Student: The target is a DUF302 domain-containing protein from a Tissierellia bacterium: MNIIYEKTTDKSVAQAIESVKAELKKREFGVLFELDMKAKLQEHDLELNGHAVIMDVCNPKQAQKVLNESLSVGYFLPCKIAVFSRDGKTTIGTLLPSELMEQMPGLDLKETAEAVEQVLRESVDAAANS

The starting nanobody, numbered sequentially, is: EVQLVESGGGLVQPGGSLRLSCAASGSDYFYLLQAWYRQAPGKGRELVAGIVDFTNTLYADSVKGRFTISRDNAKNTLYLQMNSLRPEDTAVYYCAFLVLGLRSREAKVYWGQGTLVTVSS

A model of the two together, with the target as the first chain:
């Protein structure tokens, strides 16, 4: 099953990140944490061929509702959007595993997961095309 | 492909301990979820414990404080330490992995064949 959702863009990594943040904000999602992988690897004397930024994204109101029902559900929050480039090509992407998770009983987060994944899909599309 | 092989099941008295192992084979995979399930006779399969993204653990309420899930990354093996075992823990235990193939870019759920745990005096 293909769970990778990604779009290429002519934007720089910096421009793509700002577009993703703007599109998430329109949909009441925010970026909780932003990790620059090139900078992080350099702190450990390691080099990355290219550039990659990983964002943890969350709807705070939805997170509050879900965590008040079960704190262990918090391990499936927050979702991630990545922006990366290599050889002058920028890609915005995420994973959408909710349909595959239906094959695993006791992970009945389908309604929450589908709603979040719809926002992630729309935000990636709009950020890549804006 | 990923192959999952469980071991460590057996017959144990109430209050005893067992450690289950799930050896995973295959390379170039990212593991989104690694979990232990169990199925008692005449019942559905239930989630026992899981690891999300190699860091966050979760447990069924019925096993919290008694069972511990862990992973050895060098051996690519998932463990379930089961302490203070009870007759209601009697089941076939399965490991299950939700994985993303890094080269194939395909995702799949893999299940082991199961290992029987019997808790009886």
């Amino acid at each position: 099953m293909n769970i990778i959702y990604e779009k290429t863009t002519d934007k720089s990594v910096a421009q793509a990140i700002e577009s993703v943040k703007a599109e998430l904000k329109k949909r009441e999602f925010g970026v909780l944490f932003e990790l620059d992988m090139k900078a992080k690897l350099q702190e450990h004397d390691l080099e990355l061929n290219g550039h990659a930024v990983i964002m943890d994204v969350c709807n705070p109101k939805q997170a509050q509702k879900v965590l008040n029902e079960s704190l262990s559900v918090g391990y499936f929050l927050p979702c991630k959007i990545a922006v990366f480039s290599r050889d002058g090509k920028t890609t915005i992407g995420t994973l959408l595993p909710s349909e595959l998770m239906e094959q695993m009983p006791g992970l009945d987060l389908k309604e929450t997961a589908e709603a979040v994944e719809q926002v992630l899909r729309e935000s990636v599309d709009a950020a890549a095309n804006s | 492909e990923v192959q999952l092989v469980e071991s460590g099941g057996g017959l144990v008295q109430p209050g005893g301990s067992l450690r289950l192992s799930c050896a995973a084979s295959g390379s170039d995979y990212f593991y989104l979820l690694q979990a232990w399930y169990r199925q008692a006779p005449g019942k559905g399969r239930e989630l026992v414990a899981g690891i999300v993204d190699f860091t966050n653990t979760l447990y069924a309420d019925s096993v919290k404080g008694r069972f511990t899930i862990s992973r050895d990354n060098a051996k690519n093996t998932l463990y379930l330490q089961m302490n203070s075992l009870r007759p209601e823990d009697t089941a076939v235990y399965y490991c299950a992995f939700l994985v993303l193939g890094l080269r194939s870019r395909e995702a799949k759920v893999y299940w082991g064949q199961g290992t029987l745990v019997t808790v009886s005096s």

Tutor: Every structure and outcome here comes from a model's prediction, not from an experiment.

Student: The first variant swaps T to Y at position 57, R to F at 105 and A to I at 107. T57 hydrogen-bonds through its backbone to target Y75. R105 contacts target I4 and salt-bridges to E6, while A107 touches target I3 and pairs backbones with M1. Does this at least match the start, our reference?

Tutor: No, it is predicted to fall far short, with no reliable placement on the target. Phenylalanine cannot keep the salt bridge, though any of the swaps could be responsible.

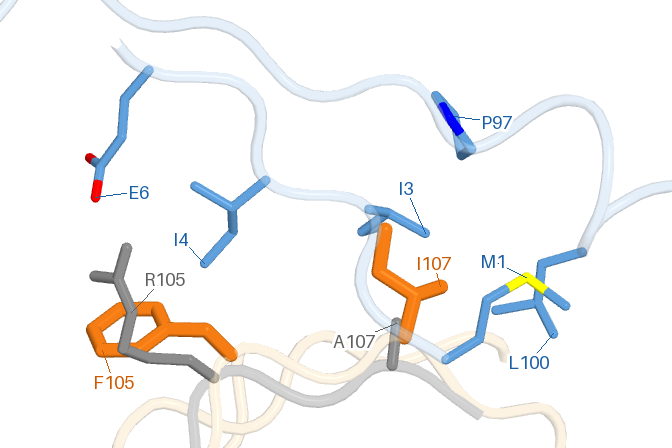
R to F at 105 and A to I at 107, overlaid on the reference pose, with old side chains gray, new ones orange and target residues, including M1, I4 and E6, blue. Each close-up shows one of several predicted models, with close polar atoms joined by dashes; only those that persist from model to model count as bonds in the text.

Student: Take L to P at position 100, in CDR3, where leucine rests against target I4 and L95. Will it bind worse?

Tutor: Yes, much worse in the prediction, and the pose becomes uncertain. Proline probably sacrifices hydrophobic reach and constrains the loop.

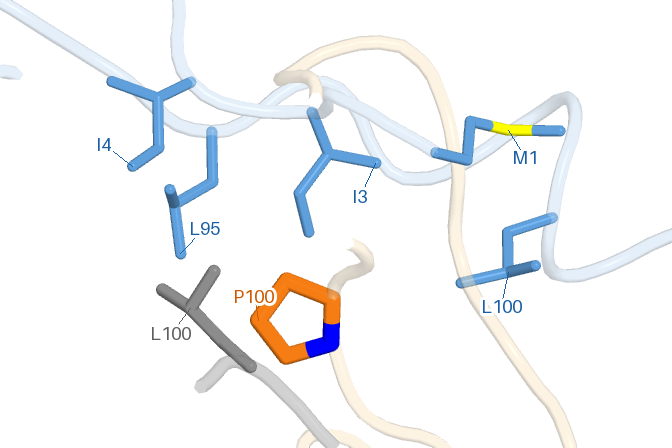
L to P at 100, overlaid on the reference pose near target I4 and L95.

Student: What follows from T to R at position 55, R to T at 105 and K to S at 108? T55 has no consistent contact, R105 meets target I4 and E6, and K108 grazes target L100.

Tutor: Predicted binding becomes far weaker, with no dependable pose. Losing the E6 salt bridge is again plausible, but not isolated.

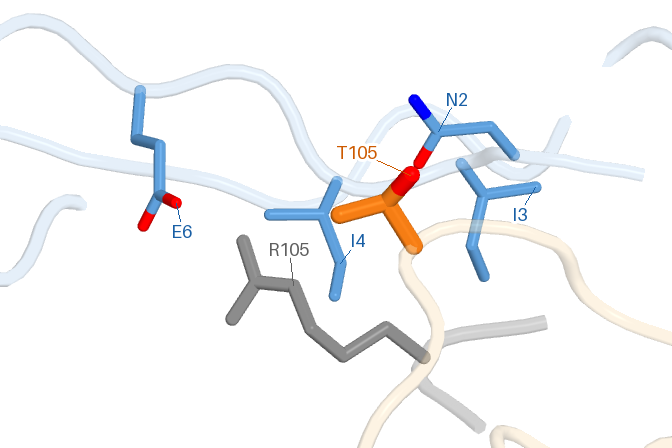
R to T at 105, overlaid on the reference pose near target I4 and E6.

Student: Characterise L to I at position 33, in CDR1, where leucine contacts target M104.

Tutor: Favourable: predicted binding improves, and this becomes the reference. I33 reaches target M101 and L107 as well as M104, so its branched shape seems to suit this hydrophobic patch. Binder Y37 and E106 also gain hydrogen bonds to the backbones of target M104 and M1, respectively.

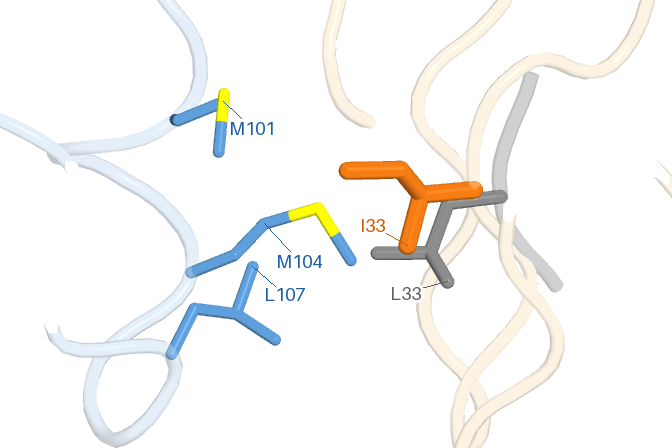
L to I at 33, with target M101, M104 and L107.

Student: Consider L to I at position 32, L to F at 98 and R to K at 105. L32 now touches target P97, L98 meets target L100, M101 and M104, and R105 holds I4 and E6. Does this measure up to the reference?

Tutor: No, it is modelled as far weaker, without a trustworthy pose. Charge and hydrophobicity are preserved, so shape probably matters at one or more of these positions.

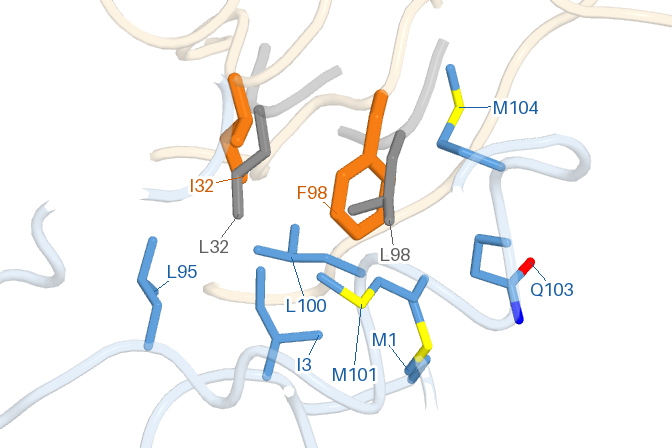
L to F at 98 and L to I at 32, with target L95, L100, M101 and M104.

Student: Do A to R at position 35 and L to Q at 100 make binding worse? A35 brushes target M104, and binder L100 contacts target I4 and L95.

Tutor: Yes, the prediction is much worse, and no convincing complex forms. Both swaps put polar groups against hydrophobic surface, so either could be costly.

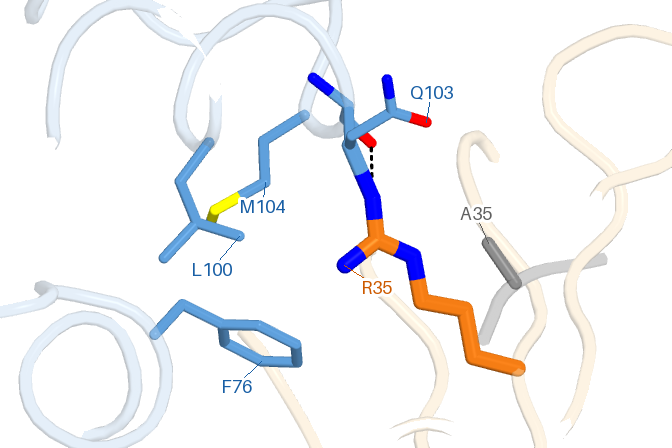
A to R at 35, with target F76, L100 and M104.

Student: What about D to Y at position 53 and A to F at 107? D53 salt-bridges to target K80, and A107 lies along target M1 and I3.

Tutor: Expected binding weakens greatly, leaving the pose unresolved. Tyrosine removes the charge pair, and phenylalanine may crowd the backbone pairing.

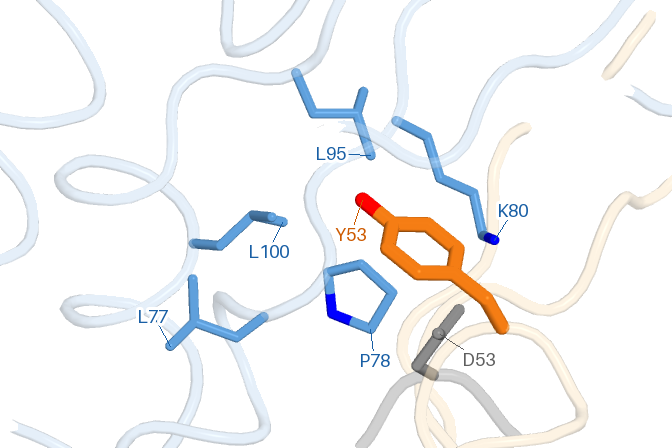
D to Y at 53, with target P78, K80 and L95.

Student: How would you characterise F to Y at position 54 with L to F at 58, both in CDR2? F54 has no lasting contact, and L58 touches target Y75.

Tutor: Favourable: computed binding improves, and both swaps enter the reference. F58 spans target Y75, F76 and L107, while Y54 still makes no regular contact. Binder Y37 loses its hydrogen bond to M104. A ring among aromatic neighbours is the likelier explanation, though the swaps are not separated.

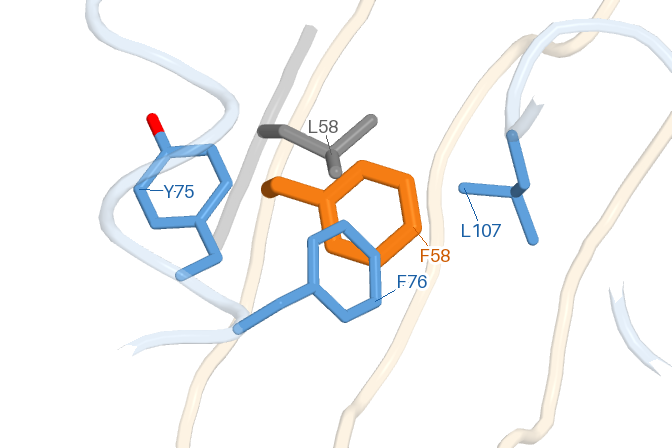
L to F at 58, with target Y75, F76 and L107.

Student: Do L to T at position 32 and L to R at 98 clear the bar? L32 touches target P97, and L98 sits against target L100, M101 and M104.

Tutor: No, they are predicted to miss it widely, with no credible pose. Arginine would bring a charge into a hydrophobic cluster, and threonine offers less nonpolar surface.

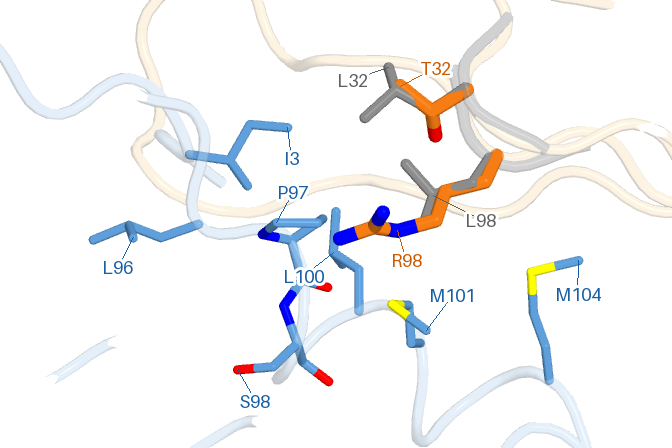
L to R at 98 and L to T at 32, overlaid on the reference pose near target P97, L100, M101 and M104.

Student: Is V to P at position 109 going to bind worse? This CDR3 valine contacts target L100, Q103 and M104.

Tutor: Yes, far worse in the model. P109 keeps only Q103, while binder L32 loses target P97 and I33 loses target L107. Proline apparently cannot replace valine's hydrophobic packing, and the disturbance seems to spread.

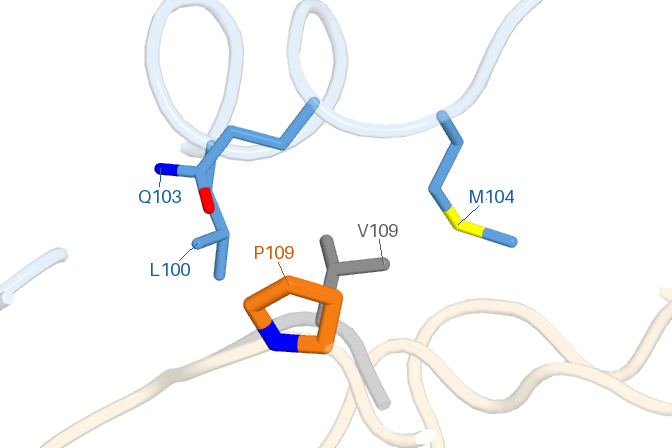
V to P at 109, with target L100, Q103 and M104.

Student: What is the consequence of T to A at position 57, F to M at 58 and L to M at 100? T57 now only skims target Y75, F58 covers target Y75, F76 and L107, and binder L100 meets target I4 and L95.

Tutor: Predicted binding becomes much weaker. A57 still skims Y75, but M58 loses target L107 and M100 loses target L95. Binder L32 and L98 also let go of target P97 and M101, respectively. Flexible methionines may fill these sites less well.

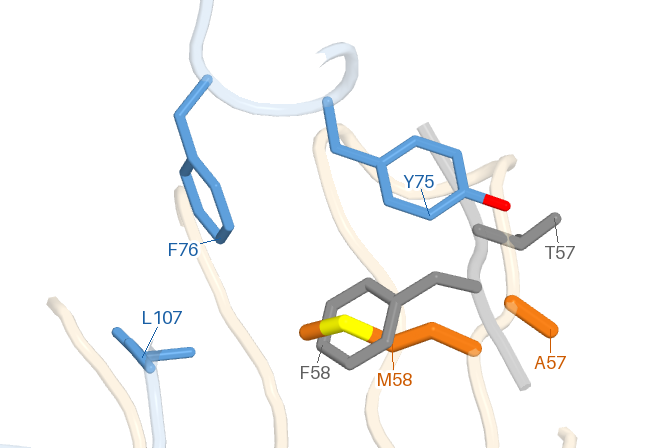
F to M at 58 and T to A at 57, with target Y75, F76 and L107.

Student: Characterise A to L at position 96 with E to Y at 106. A96 grazes target M104, and E106 hydrogen-bonds to the backbone of target M1.

Tutor: Strongly unfavourable, by prediction. L96 packs against M104, but binder Y37 loses that contact, L32 loses target P97 and I33 loses target L107. Y106 only brushes target M1 and N2. The added bulk may push neighbours away.

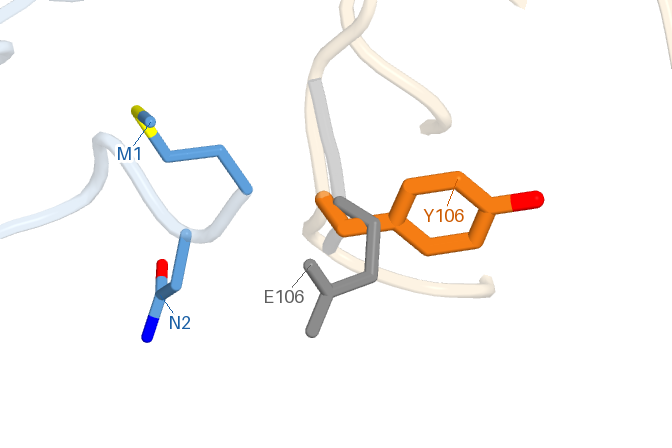
E to Y at 106, with target M1 and N2.

Student: Do A to I at position 35, T to A at 57 and E to D at 106 hold up against the reference? A35 lightly touches target M104, T57 skims target Y75, and E106 bonds to target M1.

Tutor: Yes, they are predicted to surpass it, and all are carried forward. I35 packs against target M104 and L107, though I33 gives up L107. A57 remains marginal, while binder N56 gains contact with Y75. D106 only grazes M1 and N2, so that hydrogen bond looks dispensable. I35 plausibly fills spare room, but cannot take sole credit.

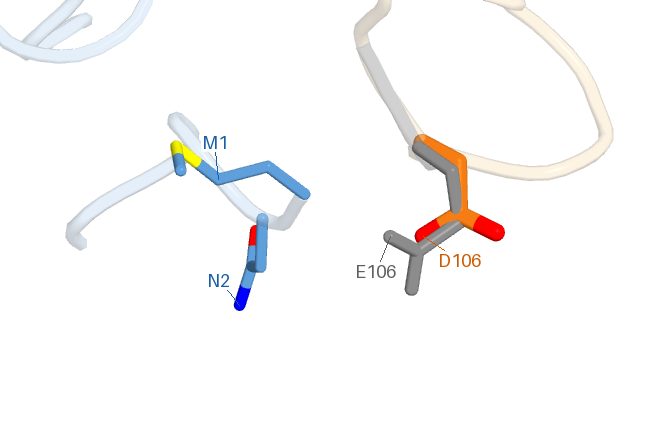
E to D at 106, with target M1 and N2.

Student: Will L to N at position 32, F to Q at 58 and A to G at 107 bind worse? L32 now contacts target I3 and L95, F58 covers target Y75, F76 and L107, and A107 lies along target M1 and I3.

Tutor: Yes, far worse as computed, with no settled pose. All three remove hydrophobic surface, and glycine may also loosen the loop.

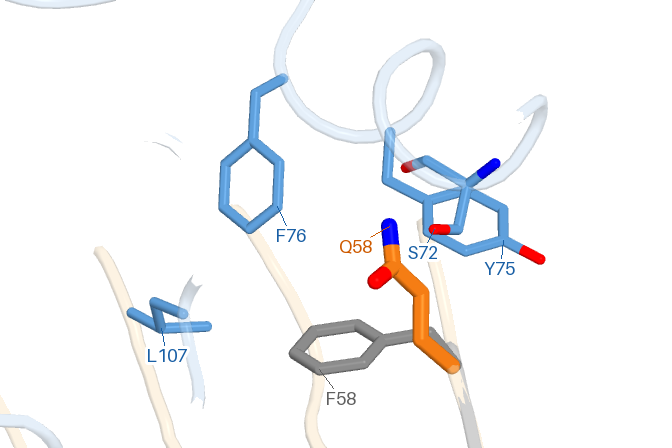
F to Q at 58, overlaid on the reference pose near target Y75, F76 and L107.

Student: What does V to S at position 109 do? Valine still contacts target L100, Q103 and M104.

Tutor: Modelled binding becomes far weaker, and the placement is unreliable. Serine is small and polar, so, as with proline, lost hydrophobic packing is the likely cause.

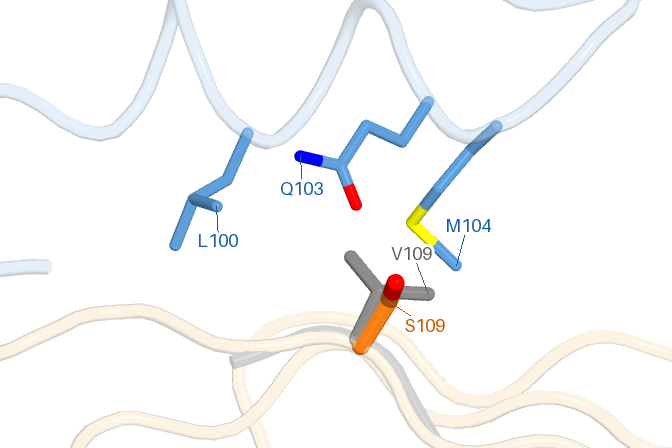
V to S at 109, overlaid on the reference pose near target L100, Q103 and M104.

Student: Which design is best overall?

Tutor: The one carrying I33, I35, Y54, A57, F58 and D106, which has a confidently modelled interface and far better predicted binding than the start: EVQLVESGGGLVQPGGSLRLSCAASGSDYFYLIQIWYRQAPGKGRELVAGIVDYTNAFYADSVKGRFTISRDNAKNTLYLQMNSLRPEDTAVYYCAFLVLGLRSRDAKVYWGQGTLVTVSS

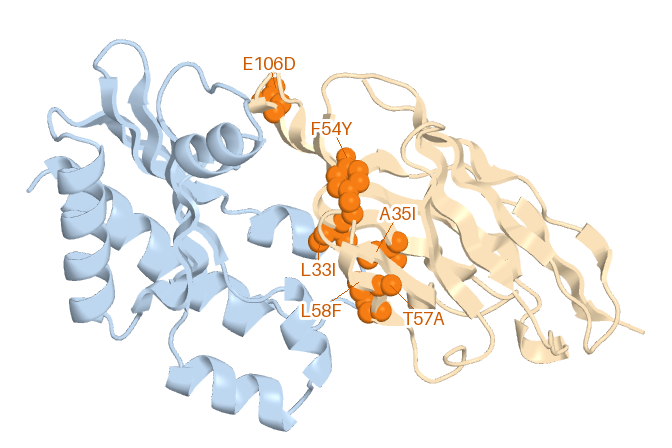
The final complex, with the target pale blue, the binder pale orange and side chains that differ from the start as orange spheres.

Student: So what does this target want?

Tutor: The predictions favour closely fitted hydrophobic side chains. Binder I33, I35, L98 and V109 gather around target M104, with framework Y37 and W111 against target P105. An aromatic at binder position 58 spans target Y75, F76 and L107. Leucines at binder positions 32 and 100 cover target I3, I4 and L95. Binder R105 pairs with target E6, and the small A107 pairs backbones with target M1.

They disfavour proline at binder positions 100 and 109, and serine at 109. With less certainty, because those swaps come in groups, they argue against polar or charged residues in the hydrophobic patches, extra bulk at 96, 98 or 107, and replacing R105.